User: A tryptophan lies in a loop beside a glycine-rich helix on my target, an SRPBCC domain-containing protein from an Ignavibacteria bacterium. The binder is an antibody Fv, numbered sequentially along each chain.

Target: MFTYARTFNAPLTKVWDCYTKEEHLTKWWGPKGFTFLSCKVDMRPGGTFHYGMQGPDGAVMWGMLRYREVVPYQKLVFITEFSDEEGNATRHPLAATWPLQTMTIATFTEAEGKTTISFEVRPIEASQDELQTFASAHGGMNVGTNGMFDMLDGYLTSTMG

Starting Fv: VH: QVQLVQSGAEVKKPGSSVKVSCKASGYTFIYYAINWVRQAPGQGLEWMGRILPFFGITDYNGKFKGRVTITADKSTSTAYMELSSLRSEDTAVYYCARSGFNGYALAYWGQGTLVTVSS VL: DIVMTQTPLSLPVTPGEPASISCRSSKSLEELGGYNQLYWYLQKPGQSPQLLIYQISNRASGVPDRFSGSGSGTDFTLKISRVEAEDVGVYYCAQLYDGLITFGGGTKVEIK

Computed backbone of the complex, before any changes:
């Protein structure tokens, strides 16, 4: 299981809106250096976030978040998978033993005008090889999340002010 | 711009090991594979293996039978290739090369590192 | 494993004339499950290799349109419609199979 937490100097309502509204997600979410080709968000239990993103070298990535729980200002539970443009689940193109699906539980808490996002990620119904690959990726997930949340932090301070 | 800058030339004795570095810049290091390719004098290109830094996954050319180890340090954006139990036949220029996010095209290459193995 | 055979090994050319390089794989797309990825690289004298063609026929950024790639199954071709002096060097085909990259032996193109 991968765990992460970060505190933002912003009120809970702003941080929640940035994490749950399409108009905000398009400004910060995703791997650093990638831009959206498509972003479609249905923020409800049973809803989805289907994205297409393009990297600086022109490579295109499609993926899907499938929401299981949306508890306003408190909690998101969702399943993450890579996909094709039509939304069908696919394997990672270079890492065949990356788990097909992972589950994230994200919690949002506020103290002294600051918001902490804490989350845990675990593979779902993964083979032994997939569990090993997921464990090996903890360092990469940490660096990637730091980069993505640096973008969120910049967005919160410059735009949501 | 994408740059891959390799460590300098080395002279090694048979039976020893060499570790070549490849410092990446101009892109987000963890999202792209780093490949190692060598070229003996007067010979063609030979793929040695790759690492996917985000995942920590490596794939190796079985020809080397565990003599090659590829690693990455995400904090310094640097990949390493270590070749052990060196022989004179391992004298070559060693290149690092970056593939695209979801492909195997080696679009960016380091300048190469000459490793000379002499008795 | 895959063996990539390039012909010719050496190709002396006159500037302005066409050139053609062949690459044959020991395994076809059917044997590889449809993941046959073929690439061409050019290594100019004293330089690192550079990507020329990816996925059989797509030119890499900055590559002149006098270069074209084609082929299917086990047989692939790189063509240069009008060779220029800057095109000298060693050309390599490469194929991806089962996560592994295999290079051809190279074709040296030089001016007569």
């Amino acid at each position: 299981m991968f765990t992460y937490a970060r505190t933002f100097n912003a009120p809970l309502t702003k941080v929640w809106d940035c994490y749950t509204k399409e108009e905000h997600l398009t400004k910060w979410w995703g791997p650093k250096g990638f831009t959206f080709l498509s972003c479609k968000v249905d923020m409800r239990p049973g809803g989805t976030f289907h994205y297409g993103m393009q990297g600086p070298d022109g490579a295109v990535m499609w993926g899907m978040l499938r929401y299981r729980e949306v508890v306003p200002y408190q909690k998101l539970v969702f399943i993450t998978e890579f996909s094709d443009e039509e939304g069908n689940a696919t394997r990672h193109p270079l890492a065949a033993t990356w788990p097909l699906q992972t589950m994230t539980i994200a919690t949002f808490t506020e103290a002294e005008g600051k918001t902490t996002i804490s989350f845990e990620v675990r593979p779902i119904e993964a083979s032994q090889d997939e569990l090993q690959t997921f464990a090996s990726a903890h360092g990469g997930m940490n660096v990637g999340t730091n980069g993505m949340f640096d973008m969120l932090d910049g967005y919160l301070t410059s735009t949501m002010g | 711009q994408v740059q891959l800058v390799q460590s300098g030339a080395e002279v090694k004795k048979p039976g020893s090991s060499v570790k070549v570095s490849c410092k990446a810049s101009g892109y987000t290091f963890i999202y792209y594979a780093i490949n190692w390719v060598r070229q003996a004098p007067g010979q063609g290109l030979e793929w040695m293996g790759r690492i996917l830094p985000f995942f920590g996954i490596t794939d190796y050319n079985g020809k080397f039978k565990g003599r090659v180890t590829i690693t990455a340090d995400k904090s310094t954006s640097t990949a390493y290739m270590e070749l052990s139990s060196l022989r004179s036949e391992d004298t070559a220029v060693y290149y690092c090369a970056r593939s695209g996010f979801n492909g195997y095209a080696l679009a960016y290459w380091g300048q190469g590192t000459l490793v000379t193995v002499s008795s | 494993d895959i063996v990539m055979t390039q012909t010719p090994l050496s190709l002396p050319v006159t500037p302005g004339e066409p050139a053609s390089i062949s690459c044959r794989s020991s395994k076809s797309l059917e044997e590889l499950g449809g993941y046959n990825q073929l690439y061409w690289y050019l290594q100019k004298p004293g330089q690192s290799p550079q990507l020329l063609i990816y996925q059989i026929s797509n030119r890499a950024s900055g590559v002149p349109d006098r270069f074209s790639g084609s082929g299917s199954g086990t047989d692939f071709t790189l063509k240069i419609s009008r060779v220029e002096a800057e095109d000298v060097g060693v050309y390599y085909c490469a194929q991806l199979y089962d996560g592994l990259i295999t290079f051809g032996g190279g074709t040296k193109v030089e001016i007569k």

Model: All structures and outcomes here are computational predictions, with no assay behind them. Binder residues carry VH or VL, and the starting Fv serves as the current lead.

User: The opening round pairs VH p.Ile30Ser with VH p.Leu52Val. The isoleucine touches target Val143, and the leucine meets target Leu94 and Ala95. What happens?

Model: The pair is expected to reduce affinity sharply, so the lead stands. No reliable binding arrangement emerges. Shortening both side chains probably removes hydrophobic contact, though their effects cannot be separated.

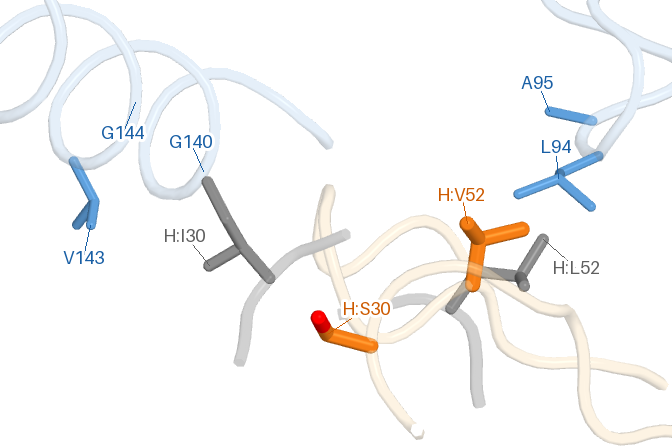
VH p.Ile30Ser and p.Leu52Val near target Val143, Leu94 and Ala95, with old side chains gray, new ones orange and target residues blue. In every panel, a dashed line is a polar contact in that particular model; the description keeps to bonds found in a majority of the models.

User: What about VH p.Thr28Glu with VL p.Gly99Tyr? The threonine hydrogen-bonds to the backbone of target Lys32, while the glycine has no lasting contact.

Model: Together they are expected to enhance affinity, and both enter the lead. VH Glu28 forms a salt bridge with Lys32, VL Tyr99 rests against target Leu94 and Ala96, and VH Phe101 gains target His92. Either charge pairing or added hydrophobic contact could be responsible.

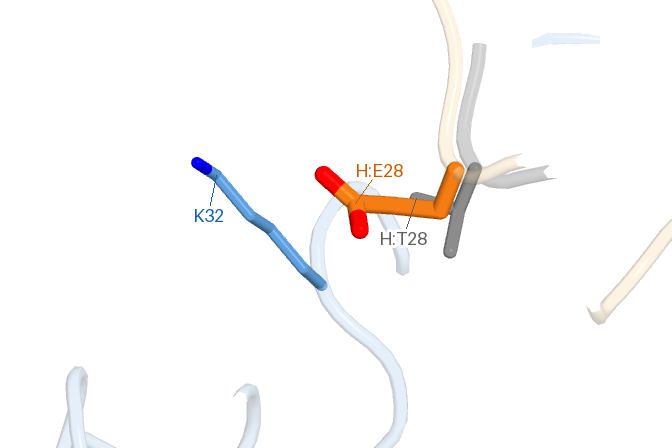
VH p.Thr28Glu beside target Lys32.

User: VH Phe54, in CDR-H2, lies against target Gly140 and Met141. How does VH p.Phe54Leu fare?

Model: It is expected to reduce affinity greatly and is dropped. Leucine keeps Gly140 but loses Met141, while VH Phe55 picks up target Ala137. Glycine leaves the helix surface exposed, and a broad, flat ring probably covers it better than a branched chain.

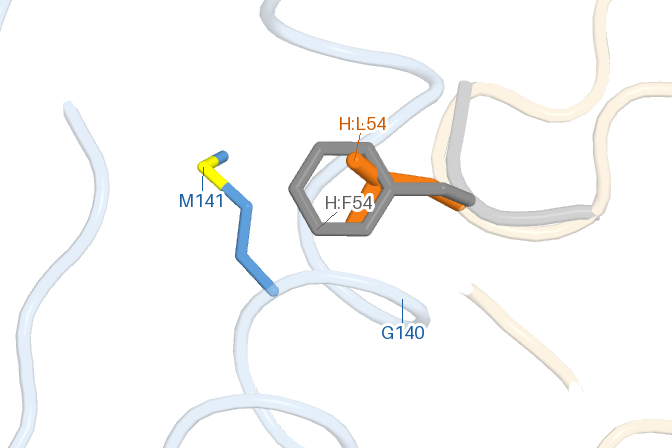
VH p.Phe54Leu with target Gly140 and Met141.

User: In CDR-H3, VH Gly100 only grazes target Asp57. What does VH p.Gly100Thr do?

Model: This mutation is expected to enhance affinity and joins the lead. Threonine still just brushes Asp57. VH Phe101 gains target Ala59 but loses His92, and both the VH Glu28 salt bridge and a hydrogen bond from VH Asn102 to the target Val60 backbone disappear. These contacts do not explain the gain; threonine may restrain the loop.

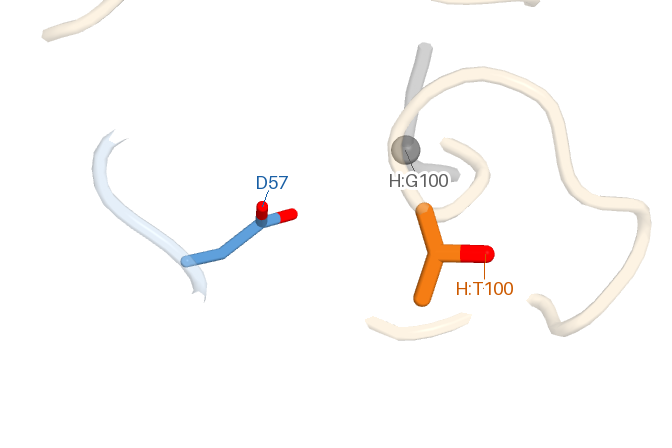
VH p.Gly100Thr near target Asp57.

User: Consider VH p.Phe55Tyr with VH p.Gly56Ala. The phenylalanine nestles against target His92, Ala95 and Trp98 and makes a backbone hydrogen bond with target Ser136, which the glycine skims.

Model: The combination is expected to reduce affinity, leaving the lead unchanged. VH Tyr55 keeps those contacts and adds a hydrogen bond to His92, while VH Ala56 remains marginal. Burying a hydroxyl might cost more than the bond returns, but the contacts give no clear cause.

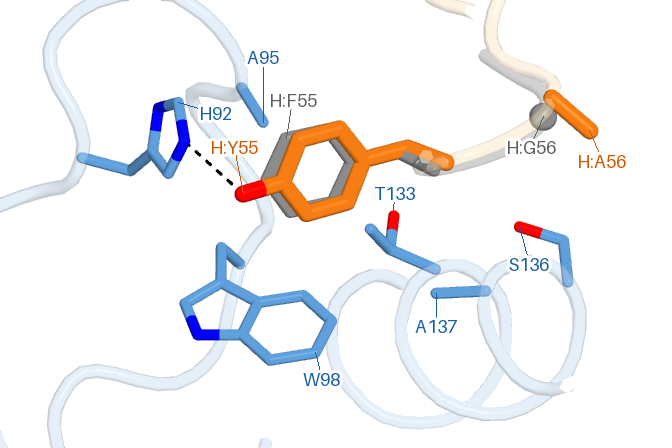
VH p.Phe55Tyr and p.Gly56Ala near target His92, Ala95, Trp98 and Ser136.

User: And VH p.Phe55Leu at that same patch, plus VH p.Arg98Ser? The arginine forms a salt bridge with target Asp57.

Model: These are expected to reduce affinity substantially, and neither is kept. VH Leu55 holds target His92 and Trp98 but loses Ala95, and VH Ser98 makes no stable contact. Losing the ring, the charge pair or both could account for it.

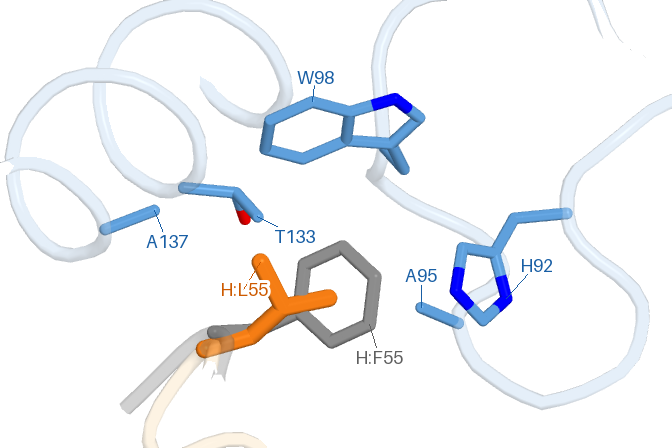
VH p.Phe55Leu near target His92, Ala95 and Trp98.

User: Take VH p.Phe54Glu with VH p.Phe101Tyr. The former phenylalanine covers target Gly140 and Met141, the latter target Phe34, Ala59 and Met61.

Model: The lead stays, since this pair is expected to reduce affinity steeply. The Fv finds no dependable placement on the target. A charge and a hydroxyl may be ill suited to these nonpolar patches, though neither is tested alone.

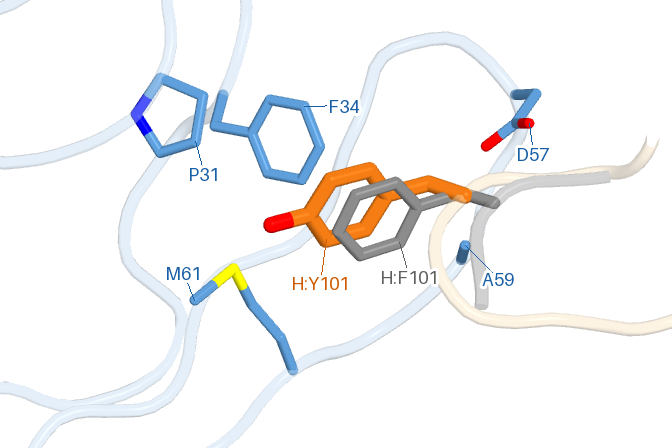
VH p.Phe101Tyr near target Phe34, Ala59 and Met61.

User: VH Tyr31, in CDR-H1, leans on target Pro31. What follows from VH p.Tyr31Pro?

Model: It is expected to reduce affinity markedly and is set aside. The proline makes no sustained target contact. VH Glu28 also loses target Lys32, and framework VH Lys74 loses target Gly139 and Gly140, despite new contacts elsewhere. Aromatic rings pair well with proline, so the change probably removes useful packing and may also distort the loop.

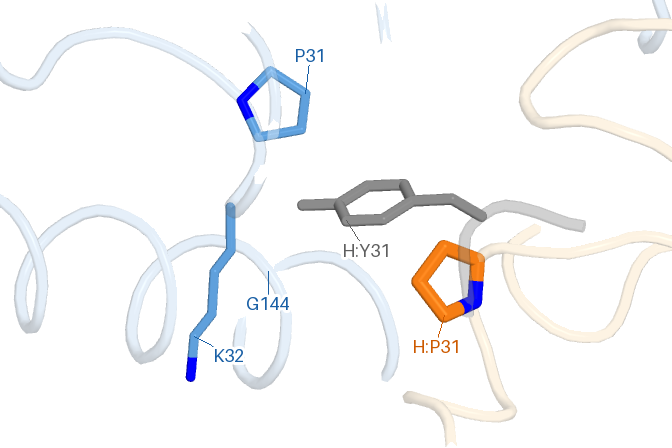
VH p.Tyr31Pro near target Pro31 and Lys32.

User: Suppose VH p.Phe54Leu, at target Gly140 and Met141, comes with VH p.Gly103Tyr, whose glycine hardly reaches target Leu94.

Model: That design is expected to reduce affinity considerably, so it is discarded. VH Leu54 again misses Met141. VH Tyr103 contacts target Ala59 while VH Phe101 loses it, suggesting an exchange of contacts. The leucine, unfavorable alone in the predictions, may be explanation enough.

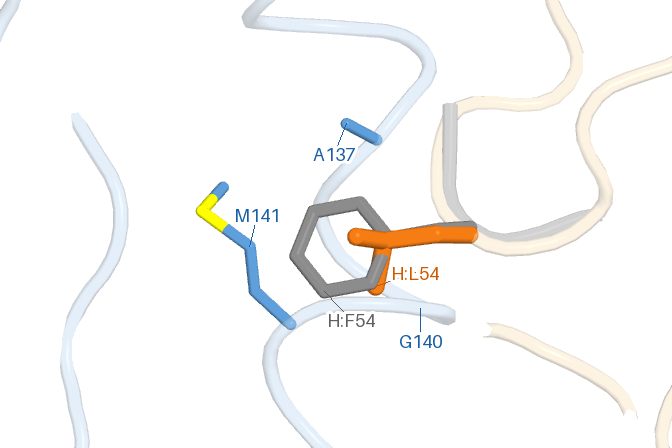
VH p.Phe54Leu with target Ala137, Gly140 and Met141.

User: How about VH p.Phe101His alone, replacing the ring against target Phe34, Ala59 and Met61?

Model: Histidine is expected to reduce affinity by a wide margin and is not adopted. It retains Phe34 and Met61 and makes a backbone hydrogen bond with target Asp57, but loses Ala59. The VH Glu28 salt bridge returns as well. This patch seems to prefer a fully nonpolar ring, consistent with the round containing tyrosine.

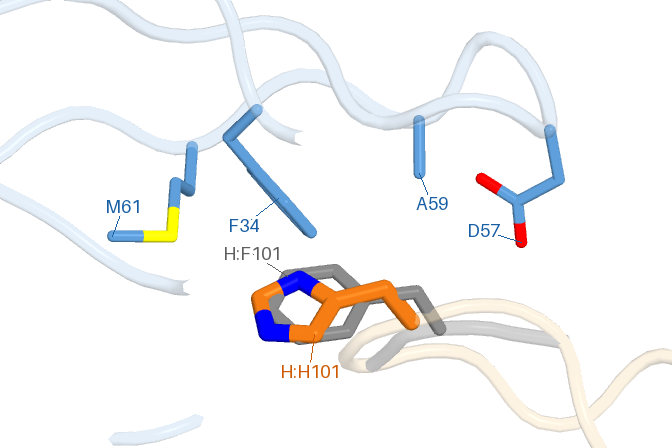
VH p.Phe101His near target Phe34, Asp57, Ala59 and Met61.

User: And VH p.Phe54His, where the phenylalanine covers target Gly140 and Met141?

Model: It is expected to reduce affinity severely, and the lead holds. No trustworthy complex is modelled. Taken with leucine and glutamate, this suggests the position needs both a broad ring and hydrophobicity.

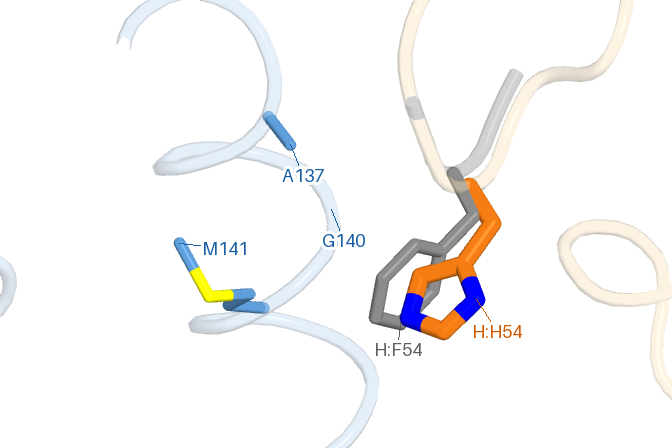
VH p.Phe54His near target Ala137, Gly140 and Met141.

User: Another round combines VH p.Gly56Ser and VH p.Tyr104Phe. The glycine skims target Ser136; the tyrosine touches target Leu94 and hydrogen-bonds to the target Pro93 backbone.

Model: This pairing is expected to enhance affinity, and both mutations carry forward. VH Ser56 stays marginal, VH Phe104 keeps Leu94 without the hydrogen bond, and VH Ile57 loses target Ala95. The hydroxyl appears dispensable, but the contacts explain neither the gain nor which mutation supplies it.

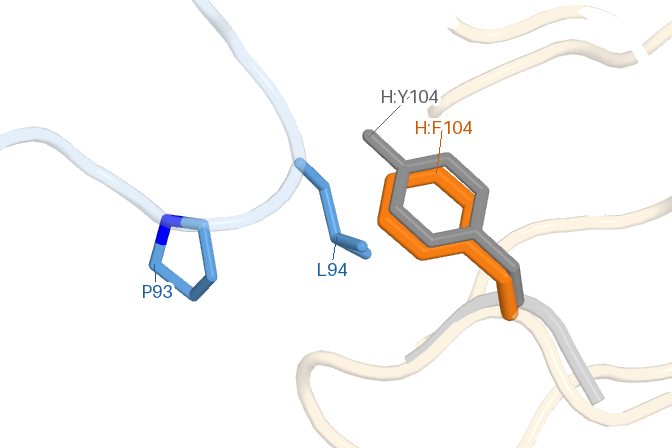
VH p.Tyr104Phe beside target Pro93 and Leu94.

User: What of VH p.Phe55His with VH p.Asn102Leu? The phenylalanine meets target His92, Ala95 and Trp98, and the asparagine touches target Pro93.

Model: They are expected to reduce affinity, so the current lead remains. VH His55 keeps Ala95 but trades His92 and Trp98 for target Thr133 and Ala137, while VH Phe54 gains Trp98. VH Leu102 adds target Met61 and Phe82. The polar ring's shift may outweigh that added packing, although either mutation could be responsible.

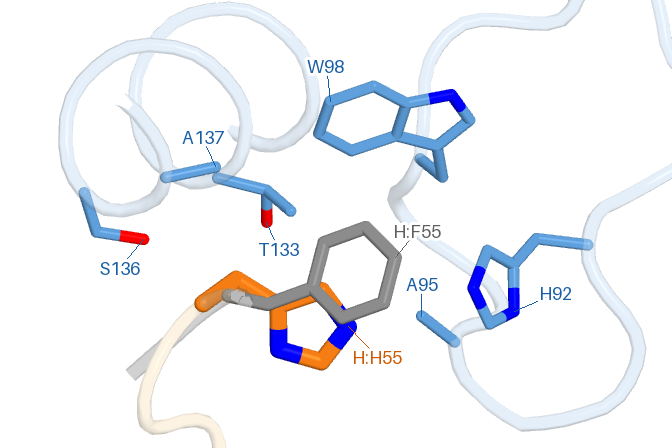
VH p.Phe55His among target His92, Ala95, Trp98, Thr133 and Ala137.

User: How do VH p.Ile30Phe and VH p.Thr100Phe fare? The isoleucine touches target Val143, and the threonine brushes target Asp57.

Model: The two are expected to reduce affinity strongly and are left out. VH Phe30 spreads over target Gly140, Val143 and Gly144, while VH Phe100 only grazes Asp57 and target Leu94. VH Lys74 loses target Gly139 and Gly140, and VH Phe55 loses its bond with target Ser136. Extra bulk at either position may unsettle the fit against the helix.

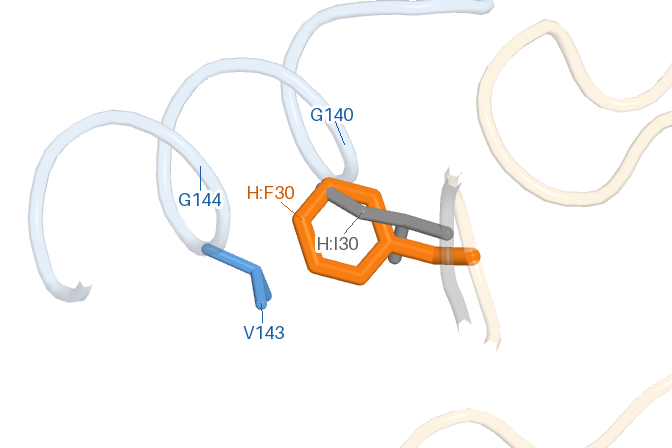
VH p.Ile30Phe against target Gly140, Val143 and Gly144.

User: Which design is best overall?

Model: The current lead, carrying VH p.Thr28Glu, p.Gly56Ser, p.Gly100Thr and p.Tyr104Phe with VL p.Gly99Tyr. These are expected to enhance affinity greatly over the start, and the interface is modelled with confidence.

Its sequence: VH: QVQLVQSGAEVKKPGSSVKVSCKASGYEFIYYAINWVRQAPGQGLEWMGRILPFFSITDYNGKFKGRVTITADKSTSTAYMELSSLRSEDTAVYYCARSTFNGFALAYWGQGTLVTVSS VL: DIVMTQTPLSLPVTPGEPASISCRSSKSLEELGGYNQLYWYLQKPGQSPQLLIYQISNRASGVPDRFSGSGSGTDFTLKISRVEAEDVGVYYCAQLYDYLITFGGGTKVEIK

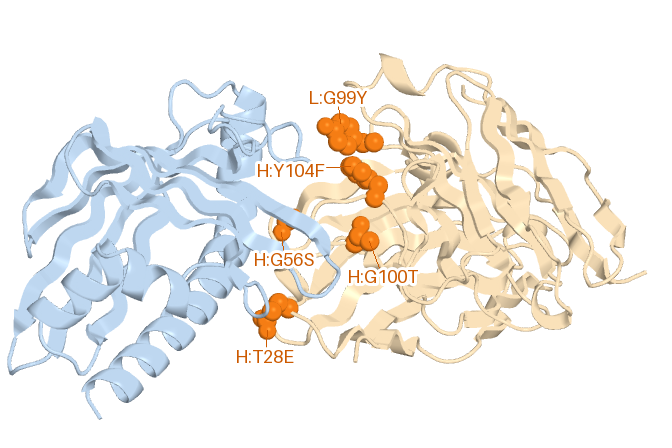
The whole final complex, with the target pale blue, the binder pale orange and side chains that differ from the start as orange spheres.

User: What does this target want from a binder?

Model: The predictions favor aromatic rings on its nonpolar patches. Single mutations give the clearest support to VH Phe54 over target Ala137, Gly140 and Met141, VH Phe101 against target Phe34, Ala59 and Met61, and VH Tyr31 on target Pro31. They also favor threonine over glycine at VH position 100.

Paired mutations more tentatively support VH Phe55 beside target Trp98, medium-sized aliphatic side chains at VH Ile30 and Leu52, and keeping VH Arg98. The favored pairs place VH Glu28 by target Lys32, VH Ser56 at the rim, and VH Phe104 and VL Tyr99 on target Leu94 and Ala96 respectively.

The predictions argue against smaller or more polar replacements for the central phenylalanines, proline at VH position 31, and simultaneous bulk at VH positions 30 and 100. An extra hydrogen bond or contact does not by itself signal higher predicted affinity.